Client: The target is the disease resistance protein RPM1 from Salvia, possibly just one domain: MVGEAEWTPDEGMFARLKYLQIKYYDLIEWDAHSSHFPVLESLVVIGLSKLCEIPSGIGEIPTLRYIYLKYCSLPAAISAVRIIEEQEEYGNEELRVEVEFWEQKESEMFREMMKEEGLTTNNFHLIT

The starting minibinder has 64 residues: QFYFEPAGATPISEAEMERLLAENGLDYRLGIPQALRRRSDGKEFAVFFNPRRRVLLVAELIPQ

Backbone model:
Amino acid sequence: MVGEAEWTPDEGMFARLKYLQIKYYDLIEWDAHSSHFPVLESLVVIGLSKLCEIPSGIGEIPTLRYIYLKYCSLPAAISAVRIIEEQEEYGNEELRVEVEFWEQKESEMFREMMKEEGLTTNNFHLIT
Amino acid sequence: QFYFEPAGATPISEAEMERLLAENGLDYRLGIPQALRRRSDGKEFAVFFNPRRRVLLVAELIPQ
Repeated sequence: MVGEAEWTPDEGMFARLKYLQIKYYDLIEWDAHSSHFPVLESLVVIGLSKLCEIPSGIGEIPTLRYIYLKYCSLPAAISAVRIIEEQEEYGNEELRVEVEFWEQKESEMFREMMKEEGLTTNNFHLIT
Repeated sequence: QFYFEPAGATPISEAEMERLLAENGLDYRLGIPQALRRRSDGKEFAVFFNPRRRVLLVAELIPQ
């Protein structure tokens, strides 16, 4: 049985939620806006290897301070760093991203992709 | 430390879980819940398993 490849959160379901951790094995597309998680402070995403992007609406959550991506795809991790840089451009320097991959090779590829895209934020940490 | 693991936690009773879920605006639409108290700091979490969506969601439960 194949799970659903798309997730759009229900409105109001997470109205009071400050900490969310997701393991959504087959997720390809996450359609999320800041109104879905209006008071969220921490987001942890683990093992979503098919997801290629953290939705930019996540970065617009006014209370969000921390994103941790563990064992996610290289494009998803890069998208999370892009969110930090976009928020820094609007004056928000409180959002931090930490990223961890299964293998050192992925960590090195991630550093190269950051360099190629010119991503230079200090609010980012690669866990090796 | 960066995320919740069930191995470091003890189960919360069903009655207490129902109250904590209601106080936090969470319900069974998210999946089958188990409430756990983390031994290291006493923080409480709901773990929702949804087999149809193949998802595990963890939410911190804030006491009222």

Where do they meet?

Consultant: The binder's fourth strand pairs with the target strand running from Y19 to K23. Binder loops reach target M13 and F14, acidic E4, and a patch around Y68 and K70. Every structure and binding effect here is computed rather than measured.

Client: How would binding shift if the binder took on F4W?

Consultant: It would likely weaken greatly. Either loop residue makes backbone hydrogen bonds to target Y19 and Q21, but in the mutant, neighbouring binder Y3 loses its packing and hydrogen bond with target K70. The larger ring may displace the loop.

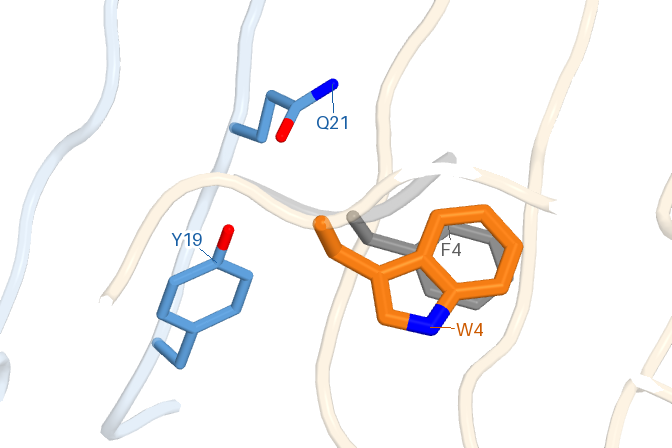
F4W beside target Y19 and Q21, with the old side chain gray, the new one orange and target residues blue. Each close-up shows one of several predicted models, with close polar atoms joined by dashes; the text counts only contacts that most of the models share.

Client: Would L57D bind better or worse than the parent sequence, our best so far?

Consultant: Far worse, by prediction. Binder L57, on the pairing strand, rests against target L20 and I22, while the mutant has no reliable placement. Burying a charge among hydrophobic residues is probably costly.

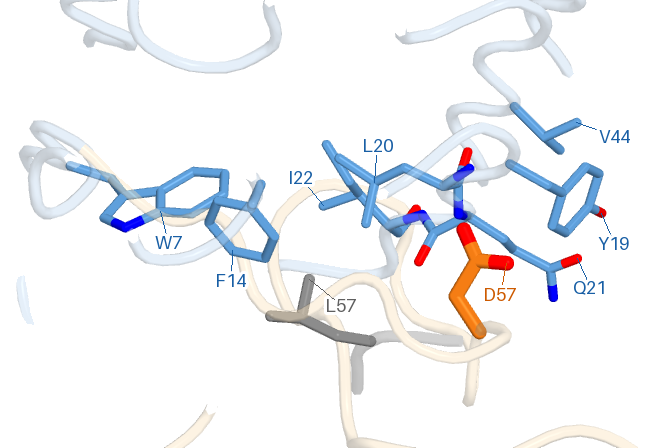
L57D overlaid on the parent pose, near target F14, L20 and I22.

Client: Do F4Y and E23Q together weaken or strengthen the grip?

Consultant: They weaken the predicted grip sharply. In the parent sequence, F4 bonds to target Y19 and Q21, and helix residue E23 has a backbone hydrogen bond with target R16. The mutant's position is uncertain, and this pair cannot separate the mutations' effects.

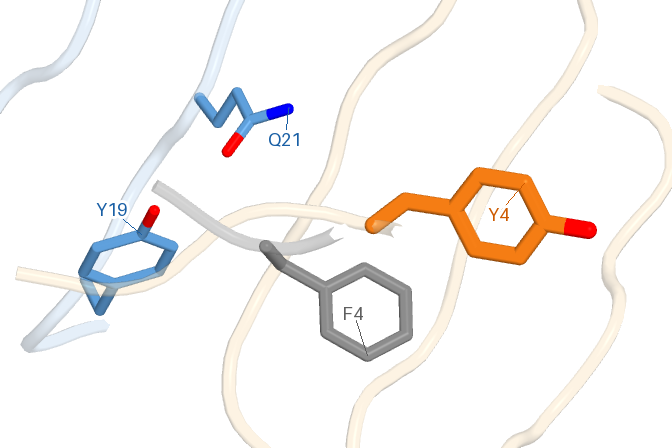
F4Y overlaid on the parent pose, beside target Y19 and Q21.

Client: Does binding rise after Y3R?

Consultant: No, it is predicted to fall steeply. Binder Y3 reaches from its loop across target V44, I46, Y68 and K70, hydrogen bonding to the lysine. The mutant finds no convincing fit, perhaps because arginine removes the ring and brings positive charge near K70.

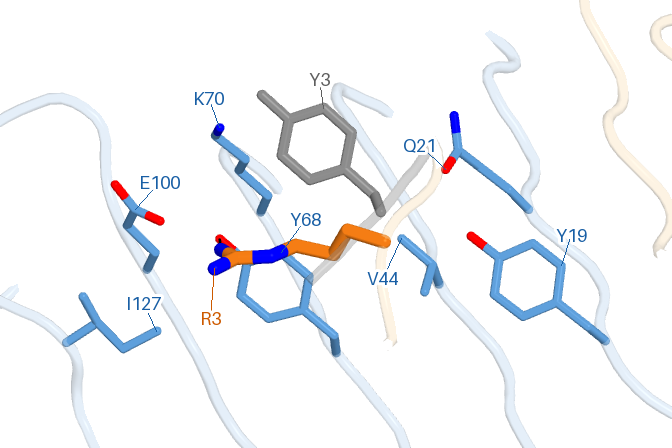
Y3R near target V44, Y68 and K70.

Client: How would binding shift with L30M and R52K?

Consultant: It would likely weaken greatly. Binder M30 keeps leucine's contacts with target M13 and F14, but K52 makes no lasting contact, and both loop positions 52 and 53 lose salt bridges to target E4. Those losses may be responsible, though neither mutation is isolated.

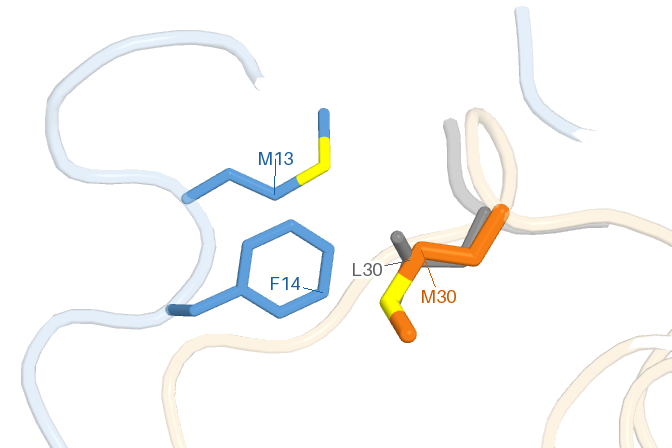
L30M beside target M13 and F14.

Client: Would the L57V mutant bind better or worse?

Consultant: Far worse, as modelled. Leucine's packing against target L20 and I22 gives way to grazing contact with L20 and Q21. Valine seems too short, and a new backbone hydrogen bond between binder F2 and target Y19 does not compensate.

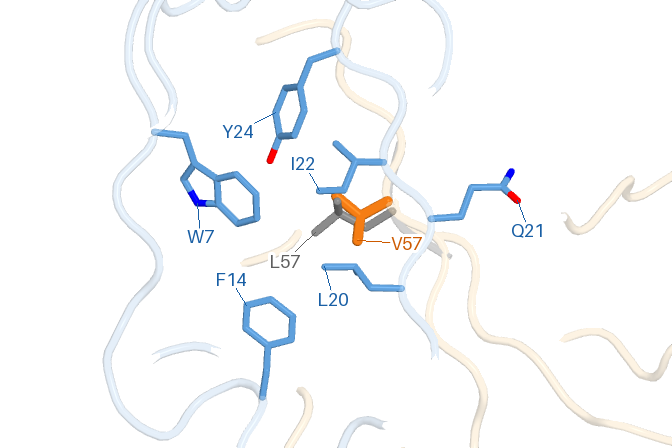
L57V near target L20, Q21 and I22.

Client: Does L56E weaken or strengthen the grip?

Consultant: It strengthens the predicted grip. Glutamate keeps leucine's backbone pairing and packing with target K23 and adds a salt bridge to it, a plausible source of the gain. Binder F2 also picks up contact with target E98. This mutant becomes the parent sequence.

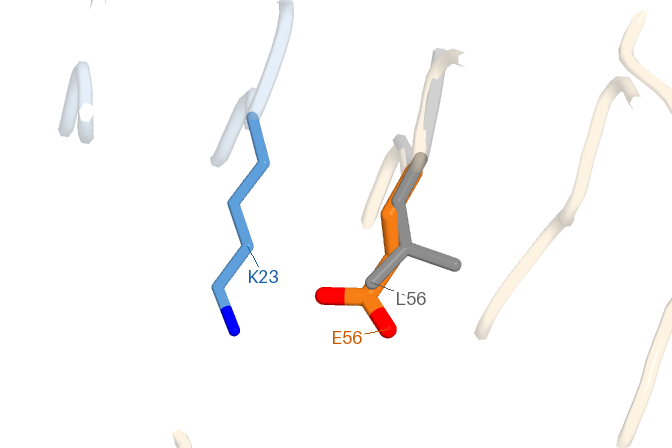
L56E beside target K23.

Client: Does binding rise after F4Y alone?

Consultant: No, computed binding falls sharply. Position 4 keeps its backbone hydrogen bond with target Q21 but loses the one with Y19, and binder F2 leaves target E98. Even an added hydroxyl appears to unsettle this loop.

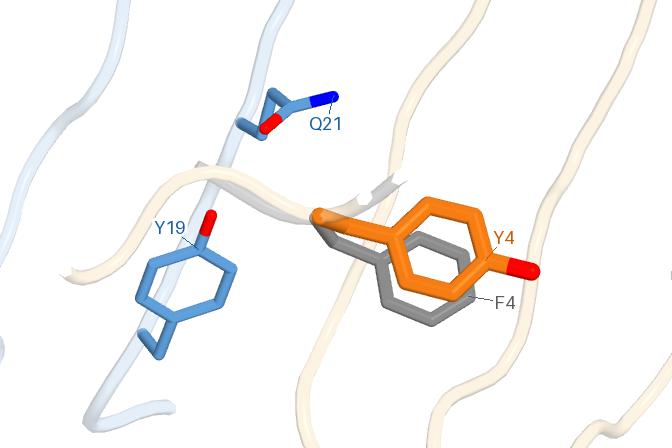
F4Y beside target Y19 and Q21.

Client: How would binding shift with R53Y and E56Y?

Consultant: It would likely weaken greatly. Binder Y53 lies against target E4 and W7, and binder Y56 still pairs with target K23, but neutral rings cannot keep the salt bridges to E4 and K23. The binder shifts, its V55 leaving target Y24 and its A59 leaving target L17. Either mutation could be responsible.

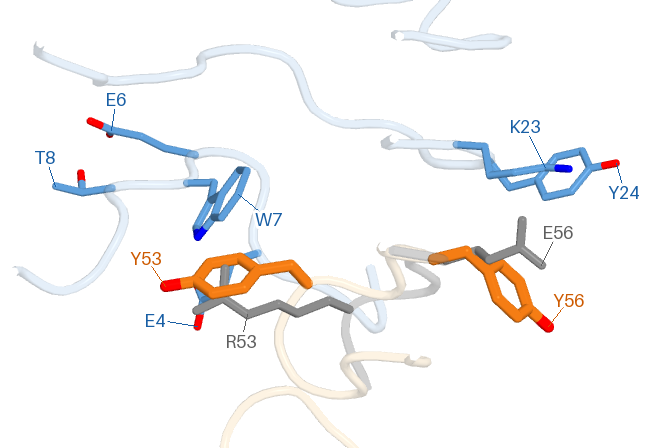
R53Y and E56Y near target E4, W7 and K23.

Client: Would Y3E with F45Y bind better or worse?

Consultant: Neither; predicted binding is about the same. Binder E3 gives up tyrosine's contacts with target Q21 and V44, retains I46, Y68 and K70, and swaps the K70 hydrogen bond for a salt bridge, possibly offsetting the lost packing. Position 45, on the binder's third strand, still touches target Y19, while binder F2 trades target E98 for a backbone bond with Y19. Neither mutation is kept.

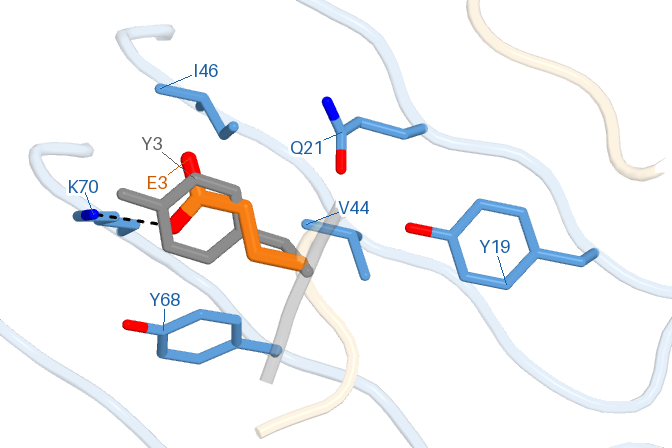
Y3E near target V44, I46, Y68 and K70.

Client: Does L57H weaken or strengthen the grip?

Consultant: It is expected to weaken it severely. Binder L57 sits against target F14 and L20 in this parent sequence, and the mutant cannot be placed reliably. A polar ring probably suits that oily surface poorly.

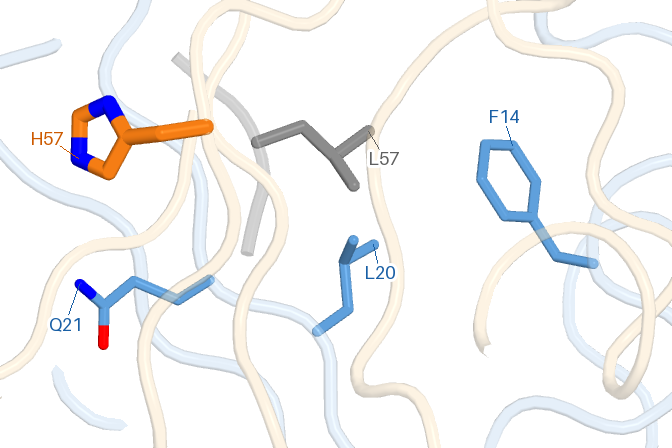
L57H overlaid on the parent pose, near target F14, L20 and Q21.

Client: Does binding rise after F4H?

Consultant: No, modelled binding drops steeply. The backbone bond with target Q21 survives, but the one with Y19 goes. Binder F2 moves from target E98 to Y19, binder Y3 stops packing against target K70, and binder R53 loses its bridge to target E4. New contacts from binder R29 and R54 to target D10 and D26, respectively, apparently cannot compensate.

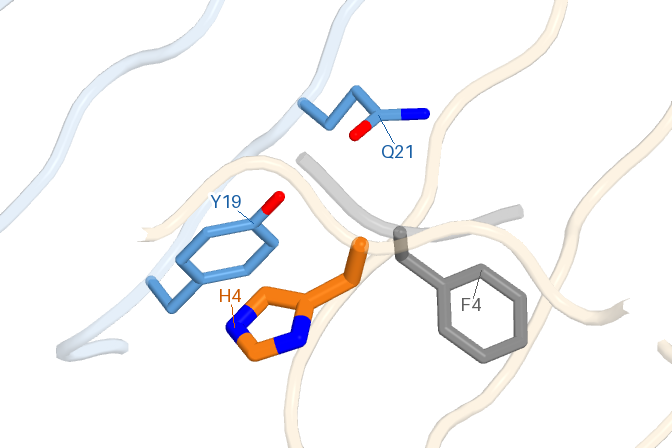
F4H beside target Y19 and Q21.

Client: How would binding shift with E60H?

Consultant: It would likely weaken greatly. This strand position still touches target Y19 and even gains backbone pairing with it. However, binder F2, Y3 and F4 lose contacts with target E98, V44 and Y19, respectively, so the cost may lie in that loop.

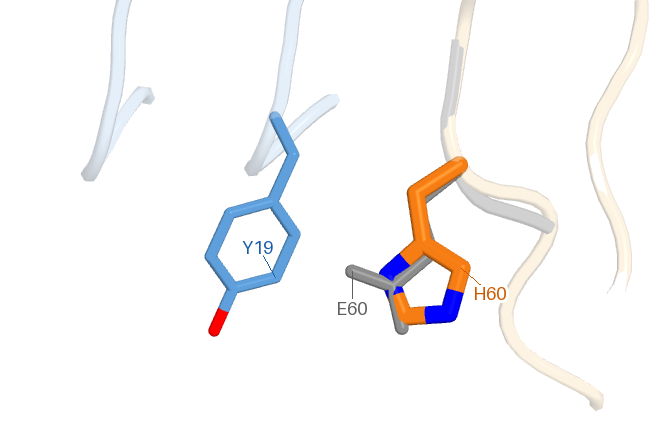
E60H beside target Y19.

Client: Would the R29H mutant bind better or worse?

Consultant: Worse, by prediction. Both side chains lean on target M13 from a binder loop, so the contacts do not explain the decline.

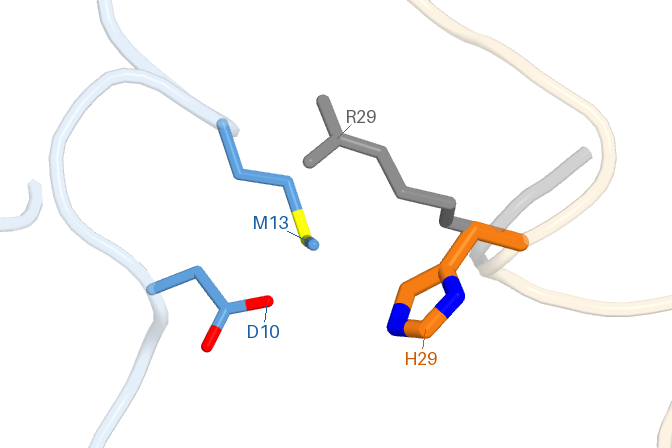
R29H near target D10 and M13.

Client: Does L30W weaken or strengthen the grip?

Consultant: It weakens the computed grip. Tryptophan keeps target M13 but exchanges F14 for W7, and binder R53 loses its salt bridge to target E4. The ring may be too bulky to sit where leucine does.

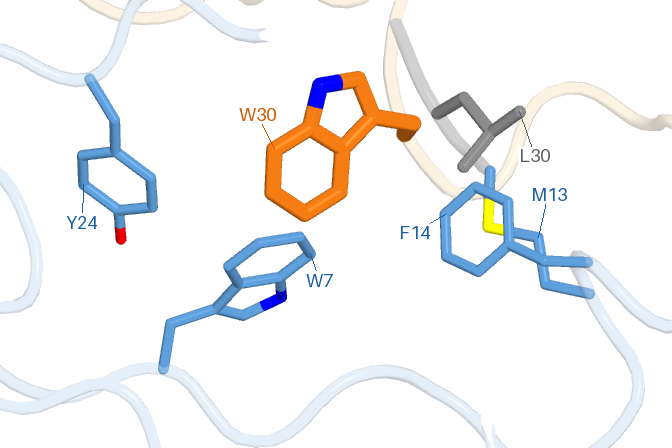
L30W near target W7, M13 and F14.

Client: Does binding rise after F2R with E44Y?

Consultant: Yes, predicted binding rises. Binder R2 keeps phenylalanine's contacts with target Y68, E98 and I127 and adds a salt bridge to E98, although binder R53 loses its bridge to target E4. Position 44, on the binder's third strand, has no persistent target contact either way. The new bridge is a plausible cause, but neither mutation is isolated. Both enter the parent sequence.

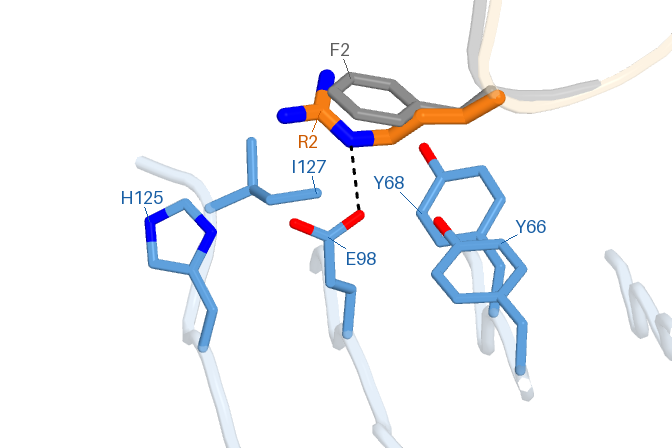
F2R near target Y68, E98 and I127.

Client: How would binding shift with R2K?

Consultant: It would probably not shift. Lysine preserves the packing and the bridge to target E98, suggesting that either long, positive side chain serves. Binder L57 gains contact with target L20, while binder V55 loses target V2. The parent sequence keeps R2.

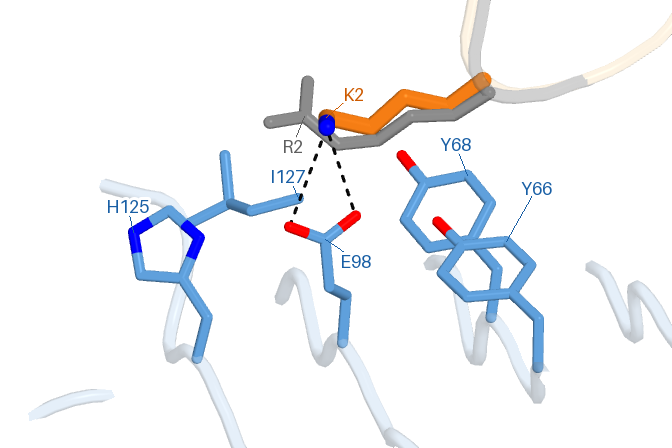
R2K near target Y68, E98 and I127.

Client: Would the V55M mutant bind better or worse?

Consultant: Better, as modelled. On the pairing strand, valine touches target V2 and Y24, whereas methionine reaches W7 and Y24. Its longer, flexible chain may fit these aromatic rings more closely. Binder R53 also regains its bridge to target E4, touches W7 and hydrogen bonds to the E6 backbone. V55M joins the parent sequence.

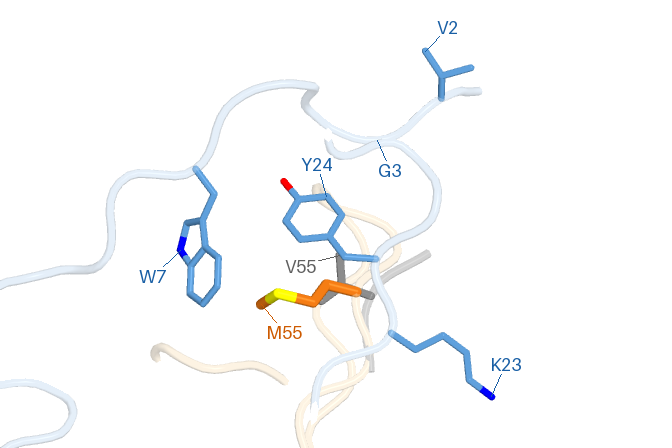
V55M near target V2, W7 and Y24.

Client: Does V58Y weaken or strengthen the grip?

Consultant: Neither; the predicted grip is essentially unchanged. Tyrosine keeps valine's backbone pairing and packing with target Q21 and also touches K23, with no evident benefit. V58 stays.

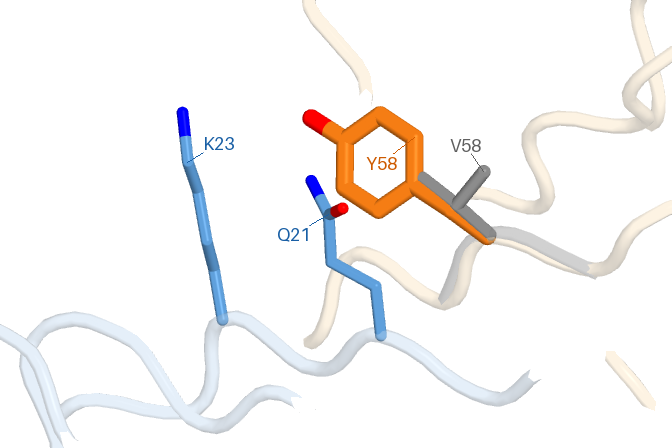
V58Y beside target Q21 and K23.

Client: Which design ranks best overall?

Consultant: The one carrying F2R, E44Y, V55M and L56E, predicted to bind far better than the start, with a confidently modelled interface: QRYFEPAGATPISEAEMERLLAENGLDYRLGIPQALRRRSDGKYFAVFFNPRRRMELVAELIPQ

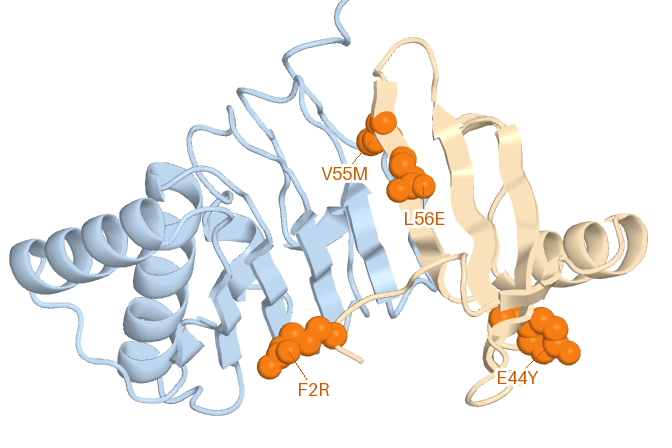
The final complex, with the target pale blue, the binder pale orange and side chains that differ from the start as orange spheres.

Client: What does this target want from a binder?

Consultant: The predictions favor a strand whose positions 56 and 58 pair with the backbone of target K23 and Q21. Along it, they favor leucine at 57 against target F14, L20 and I22, and methionine at 55 against target W7 and Y24. In the binder's loops, phenylalanine at 4, arginine at 29 and leucine at 30 fare best. Tyrosine suits position 3, though glutamate does about as well alongside F45Y.

They also favor complementary charges: arginine or lysine at 2 for target E98, arginines at 52 to 54 for target E4 and D26, and glutamate at 56 near target K23, although that last salt bridge is absent from the final model.

They argue against shorter or polar residues at 57, other rings at 4, arginine at 3, tryptophan at 30, and histidine at 29 or 60. An added contact alone does not ensure better predicted binding, particularly when others are lost elsewhere.